The surface this nanobody covers on DNA primase from Mucilaginibacter runs from a helix through a loop into a strand, with exposed backbone and hydrophobic side chains flanked by charged ones.

Target sequence: MSSINTNVSSVQINADLVKIVSGYVLLQESRNVLKGNCPFHQDNAASFMVAPAKNIFKCFGCGKEGGPVEFMVLIKNRNITKIQ

Starting nanobody: QVQLQESGGGLVQAGGSLRLSCAASGNIFIILNYGWYRQAPGKERELVAGIGSLGGQYYADSVKGRFTISRDNAKNTVYLQMNSLKPEDTAVYYCAVLAFLTGRGGLVRMYWGQGTQVTVSS

Structure prediction before any mutation:
Amino acid sequence: MSSINTNVSSVQINADLVKIVSGYVLLQESRNVLKGNCPFHQDNAASFMVAPAKNIFKCFGCGKEGGPVEFMVLIKNRNITKIQ
Amino acid sequence: QVQLQESGGGLVQAGGSLRLSCAASGNIFIILNYGWYRQAPGKERELVAGIGSLGGQYYADSVKGRFTISRDNAKNTVYLQMNSLKPEDTAVYYCAVLAFLTGRGGLVRMYWGQGTQVTVSS
Repeated sequence: MSSINTNVSSVQINADLVKIVSGYVLLQESRNVLKGNCPFHQDNAASFMVAPAKNIFKCFGCGKEGGPVEFMVLIKNRNITKIQ
Repeated sequence: QVQLQESGGGLVQAGGSLRLSCAASGNIFIILNYGWYRQAPGKERELVAGIGSLGGQYYADSVKGRFTISRDNAKNTVYLQMNSLKPEDTAVYYCAVLAFLTGRGGLVRMYWGQGTQVTVSS
């Protein structure tokens, strides 16, 4: 349990979500948020959003949301390595 | 302030090649994503290729296998190698960067170039 979470947990507490997400999602500016195609479901509607000021993401297609920890857990559990 | 300078566009015959470059300058702390977009007359701007902060590459289906995106982080420059060009590739090509600026309190912004014309004759 603890060894699996060490790399993810130790990174996430003060991590900048935008910097992390930009490795997996091509983000575009839209008003006060950044948007792109969700890496967690098949998305062609740019339903994945990052609010940089709040350090959170939310996908309005699949409903997944959270901060840096939750994002990296989803990435790792789904073995996502390609950019969307 | 960020300035994007595109270059490498021009007139080329079908089957030919062009290499676009986009150099970003200004008070940039870090560039996260680069993108190349294009807009043909009467059409919406479309994402052609992108490259993320970990080097992952995205291509629109219409250009896969023909276009290659790359970035040089030391020069804050993105490239688009365009091979096997078709008349359908004729458009104004724009580079875009998603970046943090020095002294902006962590605010991330997207910046766009002026565009460079690519014309592919049959």

Every structure and binding verdict here comes from computation, not experiment. Numbering is sequential along each chain, not by an antibody scheme. Mutations are always in the binder, and each design is built on and compared with the incumbent, the best so far.

Problem: Are glycine 50 to asparagine, leucine 54 to phenylalanine, glutamine 57 to glutamate and leucine 98 to arginine tolerated together without loss of affinity? In CDR2, Gly50 grazes target Leu26, Leu54 rests on target Gly23 and Tyr24, and Gln57 brushes target Ile83. In CDR3, Leu98 meets target Leu27 and Leu34.

Solution: No, predicted affinity is lost. No reliable pose emerges, and the blame cannot be divided.

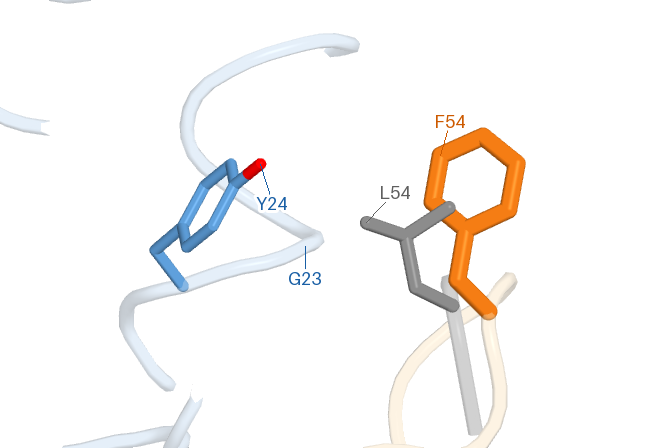
Leucine 54 to phenylalanine, overlaid on the incumbent's pose near target Gly23 and Tyr24, with the old side chain gray, the new orange and the target blue. Each close-up shows one of several predicted models, with close polar atoms joined by dashes; the text goes by what most predictions agree on, which may be fewer bonds.

Problem: If we change valine 108 to proline, does binding suffer? This CDR3 valine touches target Val18, Leu34 and Pro52.

Solution: No, predicted binding actually improves, making this the incumbent. Proline keeps Val18 and Pro52, and binder Leu107 gains contact with Pro52, although framework Tyr37 loses its hydrogen bond to target Gln28. The ring may steady the loop.

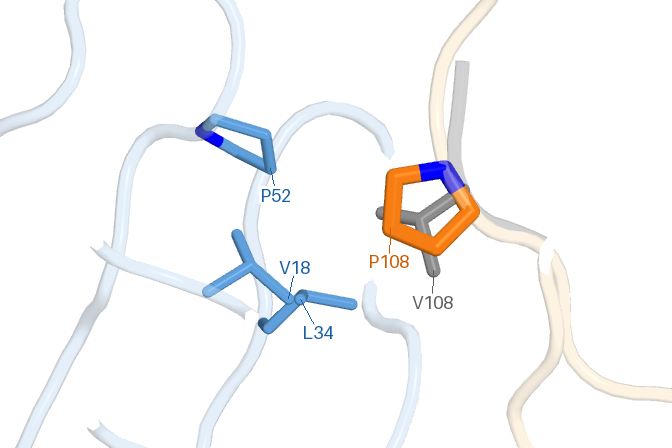
Valine 108 to proline, with target Val18, Leu34 and Pro52.

Problem: What happens to binding with serine 53 to isoleucine, glutamine 57 to isoleucine, leucine 107 to glutamate and arginine 109 to tyrosine? CDR2's Ser53 hydrogen-bonds to target Ser22 and Gly23, and Gln57 skims target Ile83. In CDR3, Leu107 covers target Pro52 and Ala53, and Arg109 forms a salt bridge with target Glu29.

Solution: Predicted binding deteriorates sharply, and placement becomes uncertain. Losing both a hydroxyl and a salt bridge could contribute.

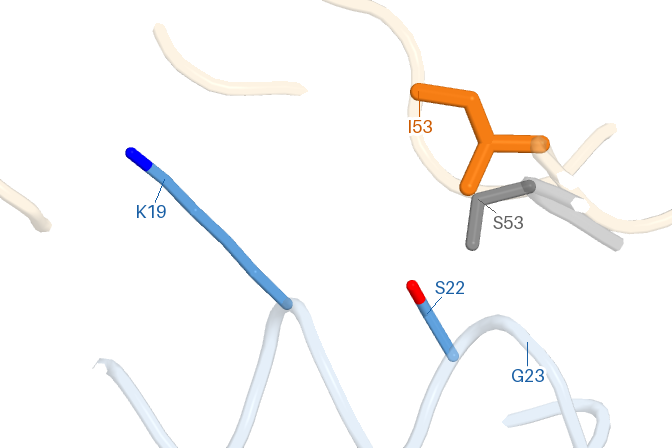
Serine 53 to isoleucine, overlaid on the incumbent's pose near target Lys19, Ser22 and Gly23.

Problem: Can you tell me whether glycine 56 to isoleucine improves affinity? This CDR2 glycine only grazes target Ile83.

Solution: No, predicted affinity drops, with no trustworthy pose. The contacts do not explain why.

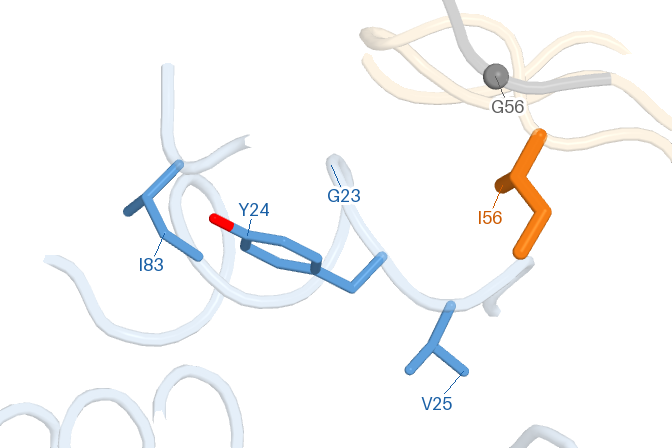
Glycine 56 to isoleucine, with target Gly23, Tyr24, Val25 and Ile83.

Problem: Is asparagine 33 to lysine tolerated? In CDR1, Asn33 lies against target Leu26 and hydrogen-bonds to the backbone of target Ser22 and Leu27.

Solution: No, predicted affinity falls steeply and the pose is unresolved. Lysine is probably too long for a site so near the target backbone.

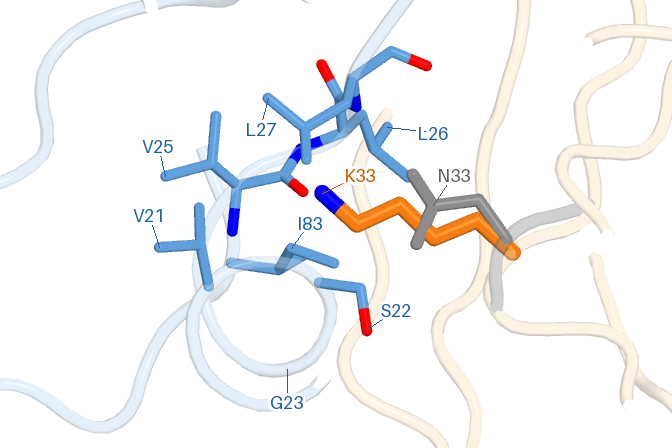
Asparagine 33 to lysine, overlaid on the incumbent's pose near target Ser22, Leu26 and Leu27.

Problem: If we change leucine 98 to methionine, does binding suffer? The leucine sits against target Leu27 and Leu34.

Solution: Yes, modelled binding suffers badly, with no convincing arrangement. Both residues are hydrophobic, so leucine's branched shape may matter.

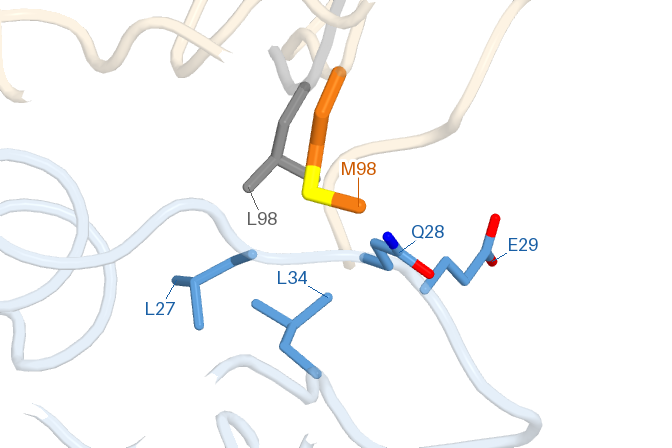
Leucine 98 to methionine, with target Leu27 and Leu34.

Problem: What happens with tyrosine 34 to methionine, phenylalanine 100 to leucine, leucine 107 to methionine and proline 108 to lysine? CDR1's Tyr34 brushes target Leu26. In CDR3, Phe100 touches target Lys19, Leu107 target Pro52 and Ala53, and Pro108 target Val18 and Pro52.

Solution: Predicted binding deteriorates greatly, leaving no dependable pose. A charge on the hydrophobic patch under position 108 is one suspect.

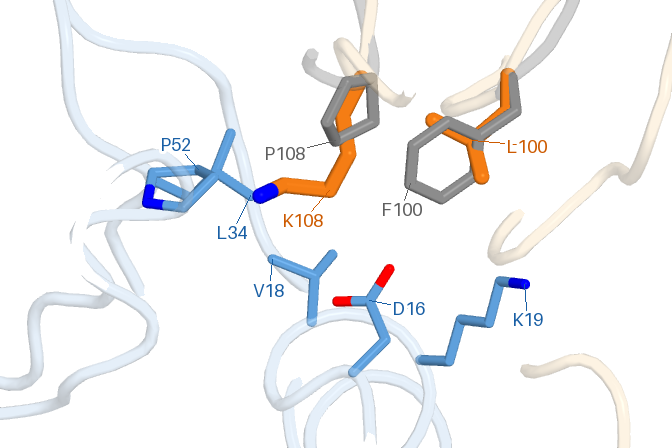
Proline 108 to lysine and phenylalanine 100 to leucine, overlaid on the incumbent's pose near target Val18, Lys19 and Pro52.

Problem: Would you say that leucine 98 to lysine improves affinity? Its partners are again target Leu27 and Leu34.

Solution: No, predicted affinity plunges, and docking is uncertain. Charge suits these leucines poorly, but the methionine result suggests that shape counts too.

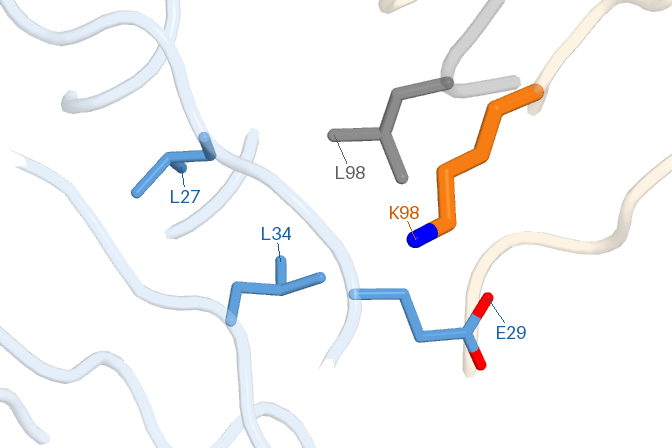
Leucine 98 to lysine, with target Leu27, Glu29 and Leu34.

Problem: Is glycine 52 to threonine tolerated? This CDR2 glycine makes only glancing contact with target Ser22, Leu26 and Ile83.

Solution: Yes, and predicted affinity even improves greatly, giving a new incumbent. Threonine hydrogen-bonds to the backbone of target Gly23 and nestles against Gly23, Val25 and Leu26, apparently filling a gap with a side chain that is part polar, part hydrophobic. Binder Tyr37 regains its bond to target Gln28, binder Asn33 trades a backbone bond with target Leu27 for one with Val25, and binder Ser53 loses its packing against target Ser22.

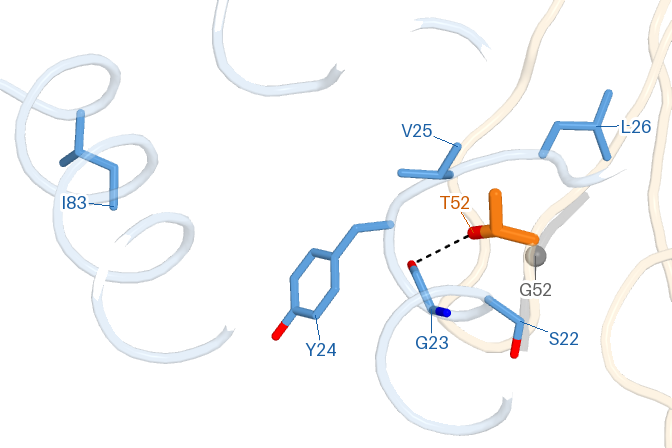
Glycine 52 to threonine, with target Gly23, Val25 and Leu26.

Problem: If we change asparagine 33 to serine, does binding suffer? Asn33 now bonds to the backbone of target Val25 and touches target Leu26.

Solution: No, predicted binding holds about steady, and the incumbent stays. Serine merely skims Leu26 and Leu27, and binder Leu32 loses target Ser22. The asparagine's hydrogen bond seems dispensable.

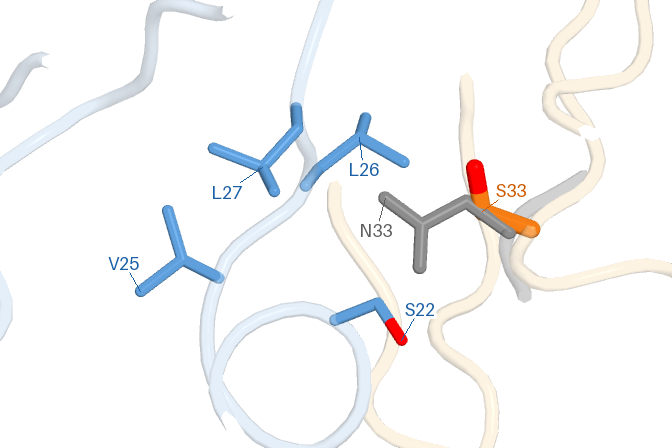
Asparagine 33 to serine, with target Val25, Leu26 and Leu27.

Problem: What happens with leucine 107 to tyrosine? The leucine lies over target Pro52 and Ala53.

Solution: Binding is expected to stay roughly level, so leucine remains. Tyrosine contacts target Asn32 and Pro52 and bonds to the backbone of target Asn32 and Val33, while binder Phe100 reaches target Val18. The new bonds may only repay the cost of displacing water.

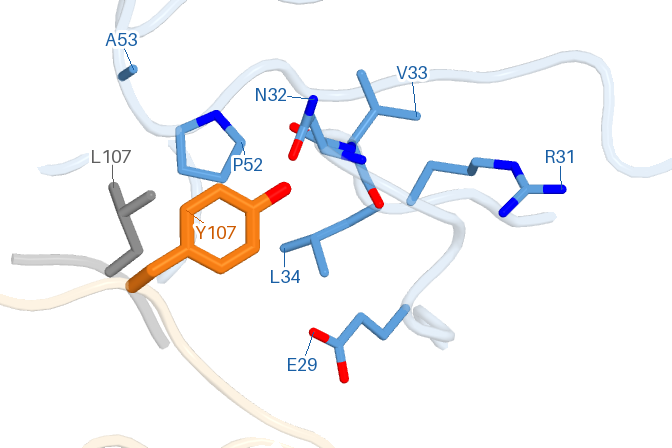
Leucine 107 to tyrosine, with target Asn32, Val33 and Pro52.

Problem: Can you tell me whether glycine 50 to methionine improves affinity? Gly50 makes only faint contact with target Leu26.

Solution: No, predicted affinity drops heavily, without a credible pose. There may be no room for a side chain.

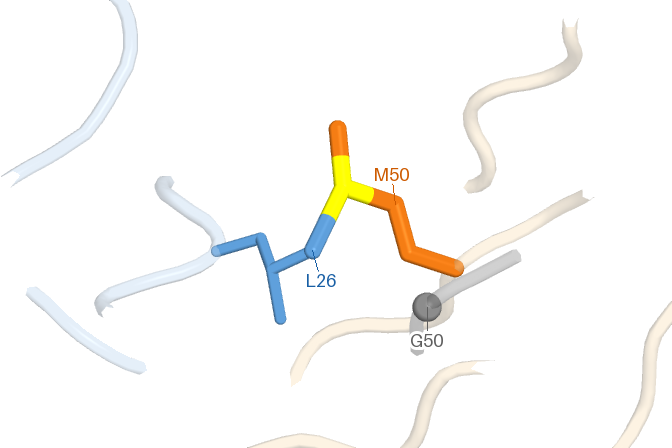
Glycine 50 to methionine, with target Leu26.

Problem: Are leucine 32 to tryptophan, tyrosine 34 to valine, glycine 50 to aspartate and proline 108 to tyrosine tolerated? CDR1's Leu32 touches target Val18, Lys19 and Ser22. Tyr34 and Gly50 graze target Leu26, and Pro108 meets target Val18 and Pro52.

Solution: No, much predicted affinity is lost, and the complex is poorly defined. Crowding is plausible, since three positions grow.

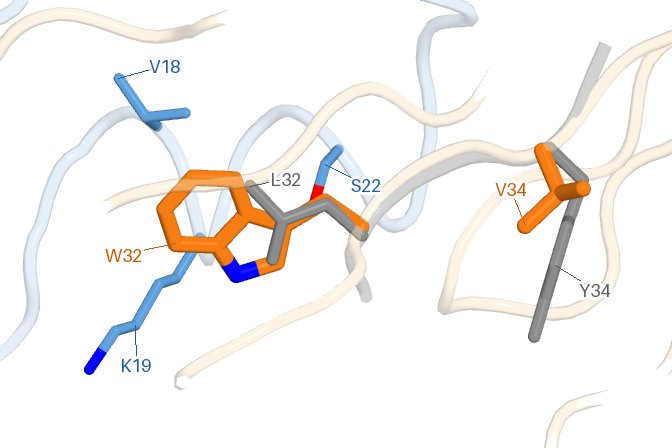
Leucine 32 to tryptophan and tyrosine 34 to valine, overlaid on the incumbent's pose near target Val18, Lys19 and Ser22.

Problem: If we change glycine 50, at the edge of target Leu26, to glutamate, does binding suffer?

Solution: Yes, predicted binding suffers severely, with no settled pose. Charged and hydrophobic replacements both fare badly, which points to size.

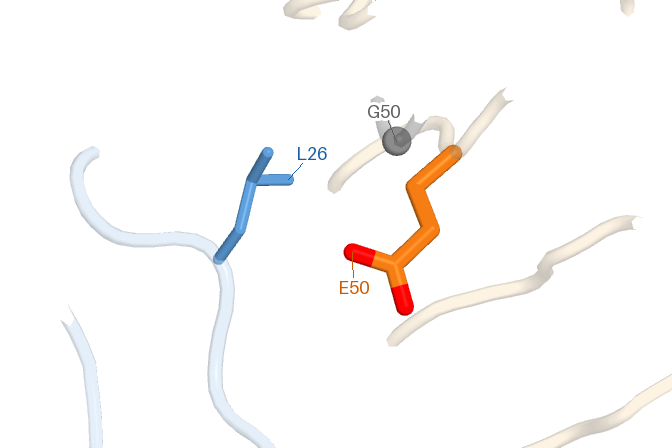
Glycine 50 to glutamate, with target Leu26.

Problem: What happens with leucine 32 to phenylalanine, threonine 52 to proline, serine 53 to glutamate and leucine 54 to phenylalanine? Leu32 touches target Val18, Lys19 and Ser22. The other three line target Ser22 through Leu26, with Thr52 and Ser53 bonding to its backbone.

Solution: Modelled binding deteriorates drastically and the pose is in doubt. Removing two hydroxyls may disrupt those bonds, though no mutation is isolated.

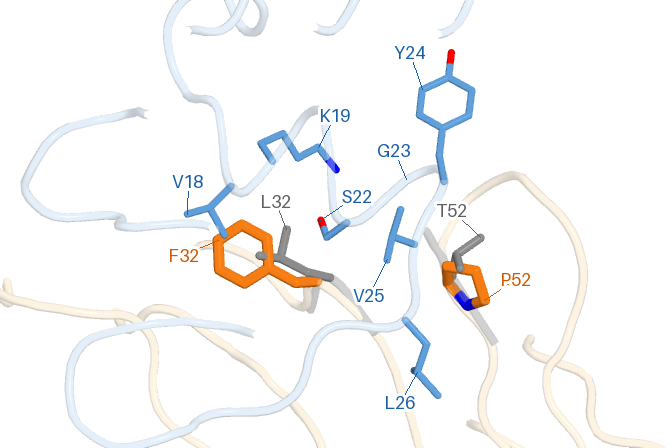
Threonine 52 to proline and leucine 32 to phenylalanine, with target Val18, Lys19, Gly23 and Val25.

Problem: Would you say that asparagine 33 to leucine improves affinity? Asn33 still bonds to target Val25 and lies against Leu26.

Solution: No, predicted affinity drops steeply, with no reliable placement. Given the serine and lysine results, this site seems to need something compact and polar.

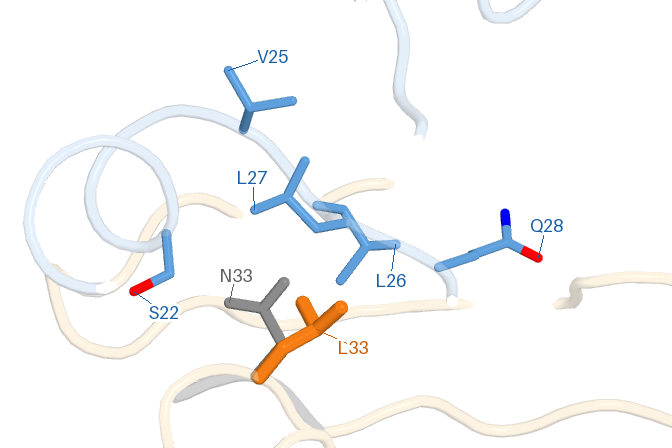
Asparagine 33 to leucine, overlaid on the incumbent's pose near target Val25, Leu26 and Leu27.

Problem: Is serine 53 to phenylalanine tolerated? Ser53 hydrogen-bonds to the backbone of target Ser22 and Gly23.

Solution: No, predicted affinity is far lower. Phenylalanine reaches target Lys19 and keeps the backbone-to-backbone bond with Ser22, while binder Asn33 switches from target Val25 to Leu27. Serine's other hydrogen bonds vanish, probably a loss the ring cannot offset.

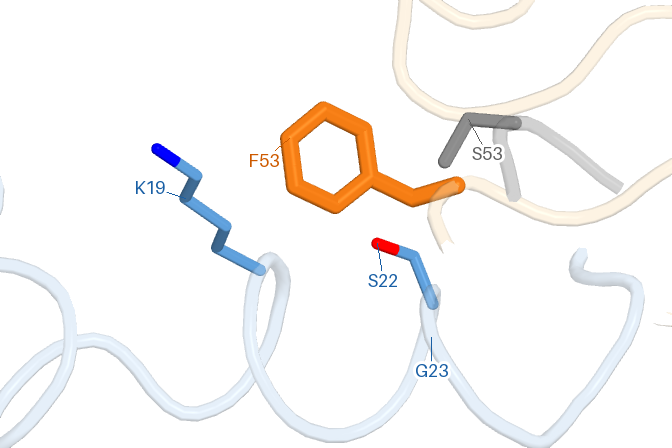
Serine 53 to phenylalanine, with target Lys19, Ser22 and Gly23.

Problem: If we combine phenylalanine 29 to leucine, asparagine 33 to leucine, tyrosine 34 to leucine and glycine 50 to asparagine, does binding suffer? CDR1's Phe29 brushes target Lys19, Asn33 engages target Val25 and Leu26, and Tyr34 and Gly50 skim Leu26.

Solution: Yes, predicted binding suffers greatly, and no firm pose appears. Leucine at 33 is damaging alone and could suffice to explain this.

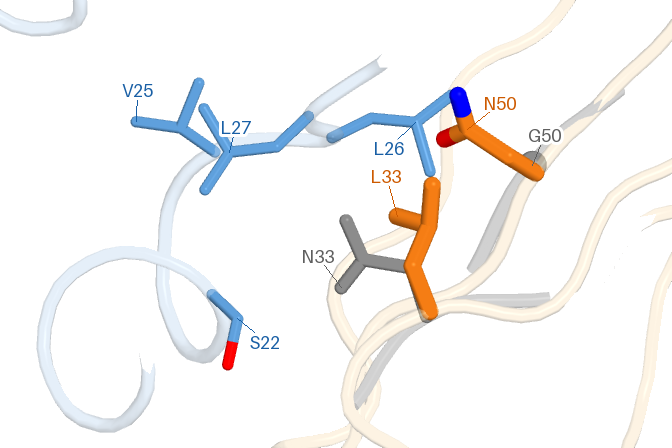
Asparagine 33 to leucine and glycine 50 to asparagine, overlaid on the incumbent's pose near target Val25 and Leu26.

Problem: What happens with isoleucine 30 to glutamate, glycine 56 to isoleucine, leucine 107 to arginine and methionine 110 to glutamine? CDR1's Ile30 and CDR2's Gly56 have no stable target contact. Leu107 covers target Pro52 and Ala53, while CDR3's Met110 touches target Gln28 and Glu29, bonding to the latter through its backbone.

Solution: Predicted binding improves, and this becomes the incumbent. Glu30 forms a salt bridge with target Lys19. Arg107 forms one with target Glu29, bonds to the backbone of target Arg31, and touches target Asn32 and Pro52. Gln110 adds a bond to Glu29's backbone. Ile56 meets target Tyr24, whose backbone gains a bond from binder Tyr58. Meanwhile binder Leu32, Asn33 and Pro108 lose contacts with target Lys19, Val25 and Pro52, respectively.

Matched charges plausibly help, but no mutation earns separate credit. Ile56 hurts alone in an earlier design, so it may depend on its neighbours or simply be outweighed here.

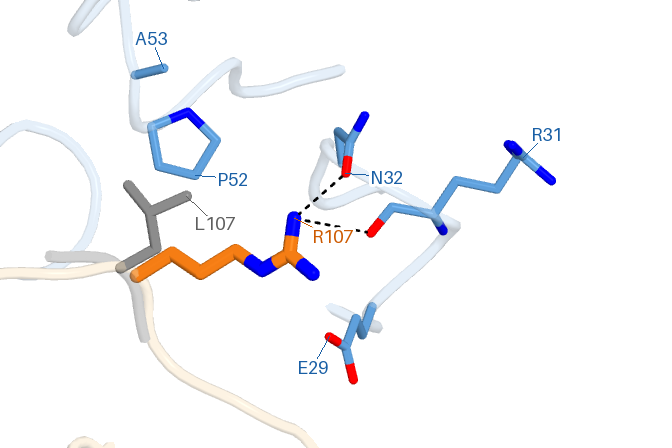
Leucine 107 to arginine, with target Glu29, Arg31, Asn32 and Pro52.

This design is the overall best, carrying Glu30, Thr52, Ile56, Arg107, Pro108 and Gln110. It is predicted to bind far better than the start, with a confidently modelled interface.

Final nanobody: QVQLQESGGGLVQAGGSLRLSCAASGNIFEILNYGWYRQAPGKERELVAGITSLGIQYYADSVKGRFTISRDNAKNTVYLQMNSLKPEDTAVYYCAVLAFLTGRGGRPRQYWGQGTQVTVSS

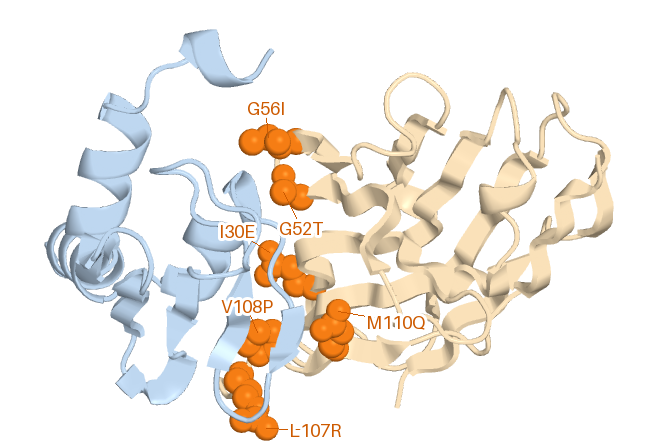
The final complex, target pale blue and binder pale orange, with side chains that differ from the start as orange spheres.

What, then, does this target want? The predictions favor small hydroxyl-bearing residues, binder Thr52 and Ser53, against the backbone of target Ser22 and Gly23, and a compact polar residue at binder 33. They favor binder Leu98 against target Leu27 and Pro108 near target Val18. With less certainty, since these mutations arrive together, they favor an acid at binder 30 facing target Lys19, and Arg107 and Gln110 joining Arg109 around target Glu29.

They disfavor replacing binder Gly50, lysine or leucine at 33, a bulky ring at 53, and even a conservative swap to methionine at 98.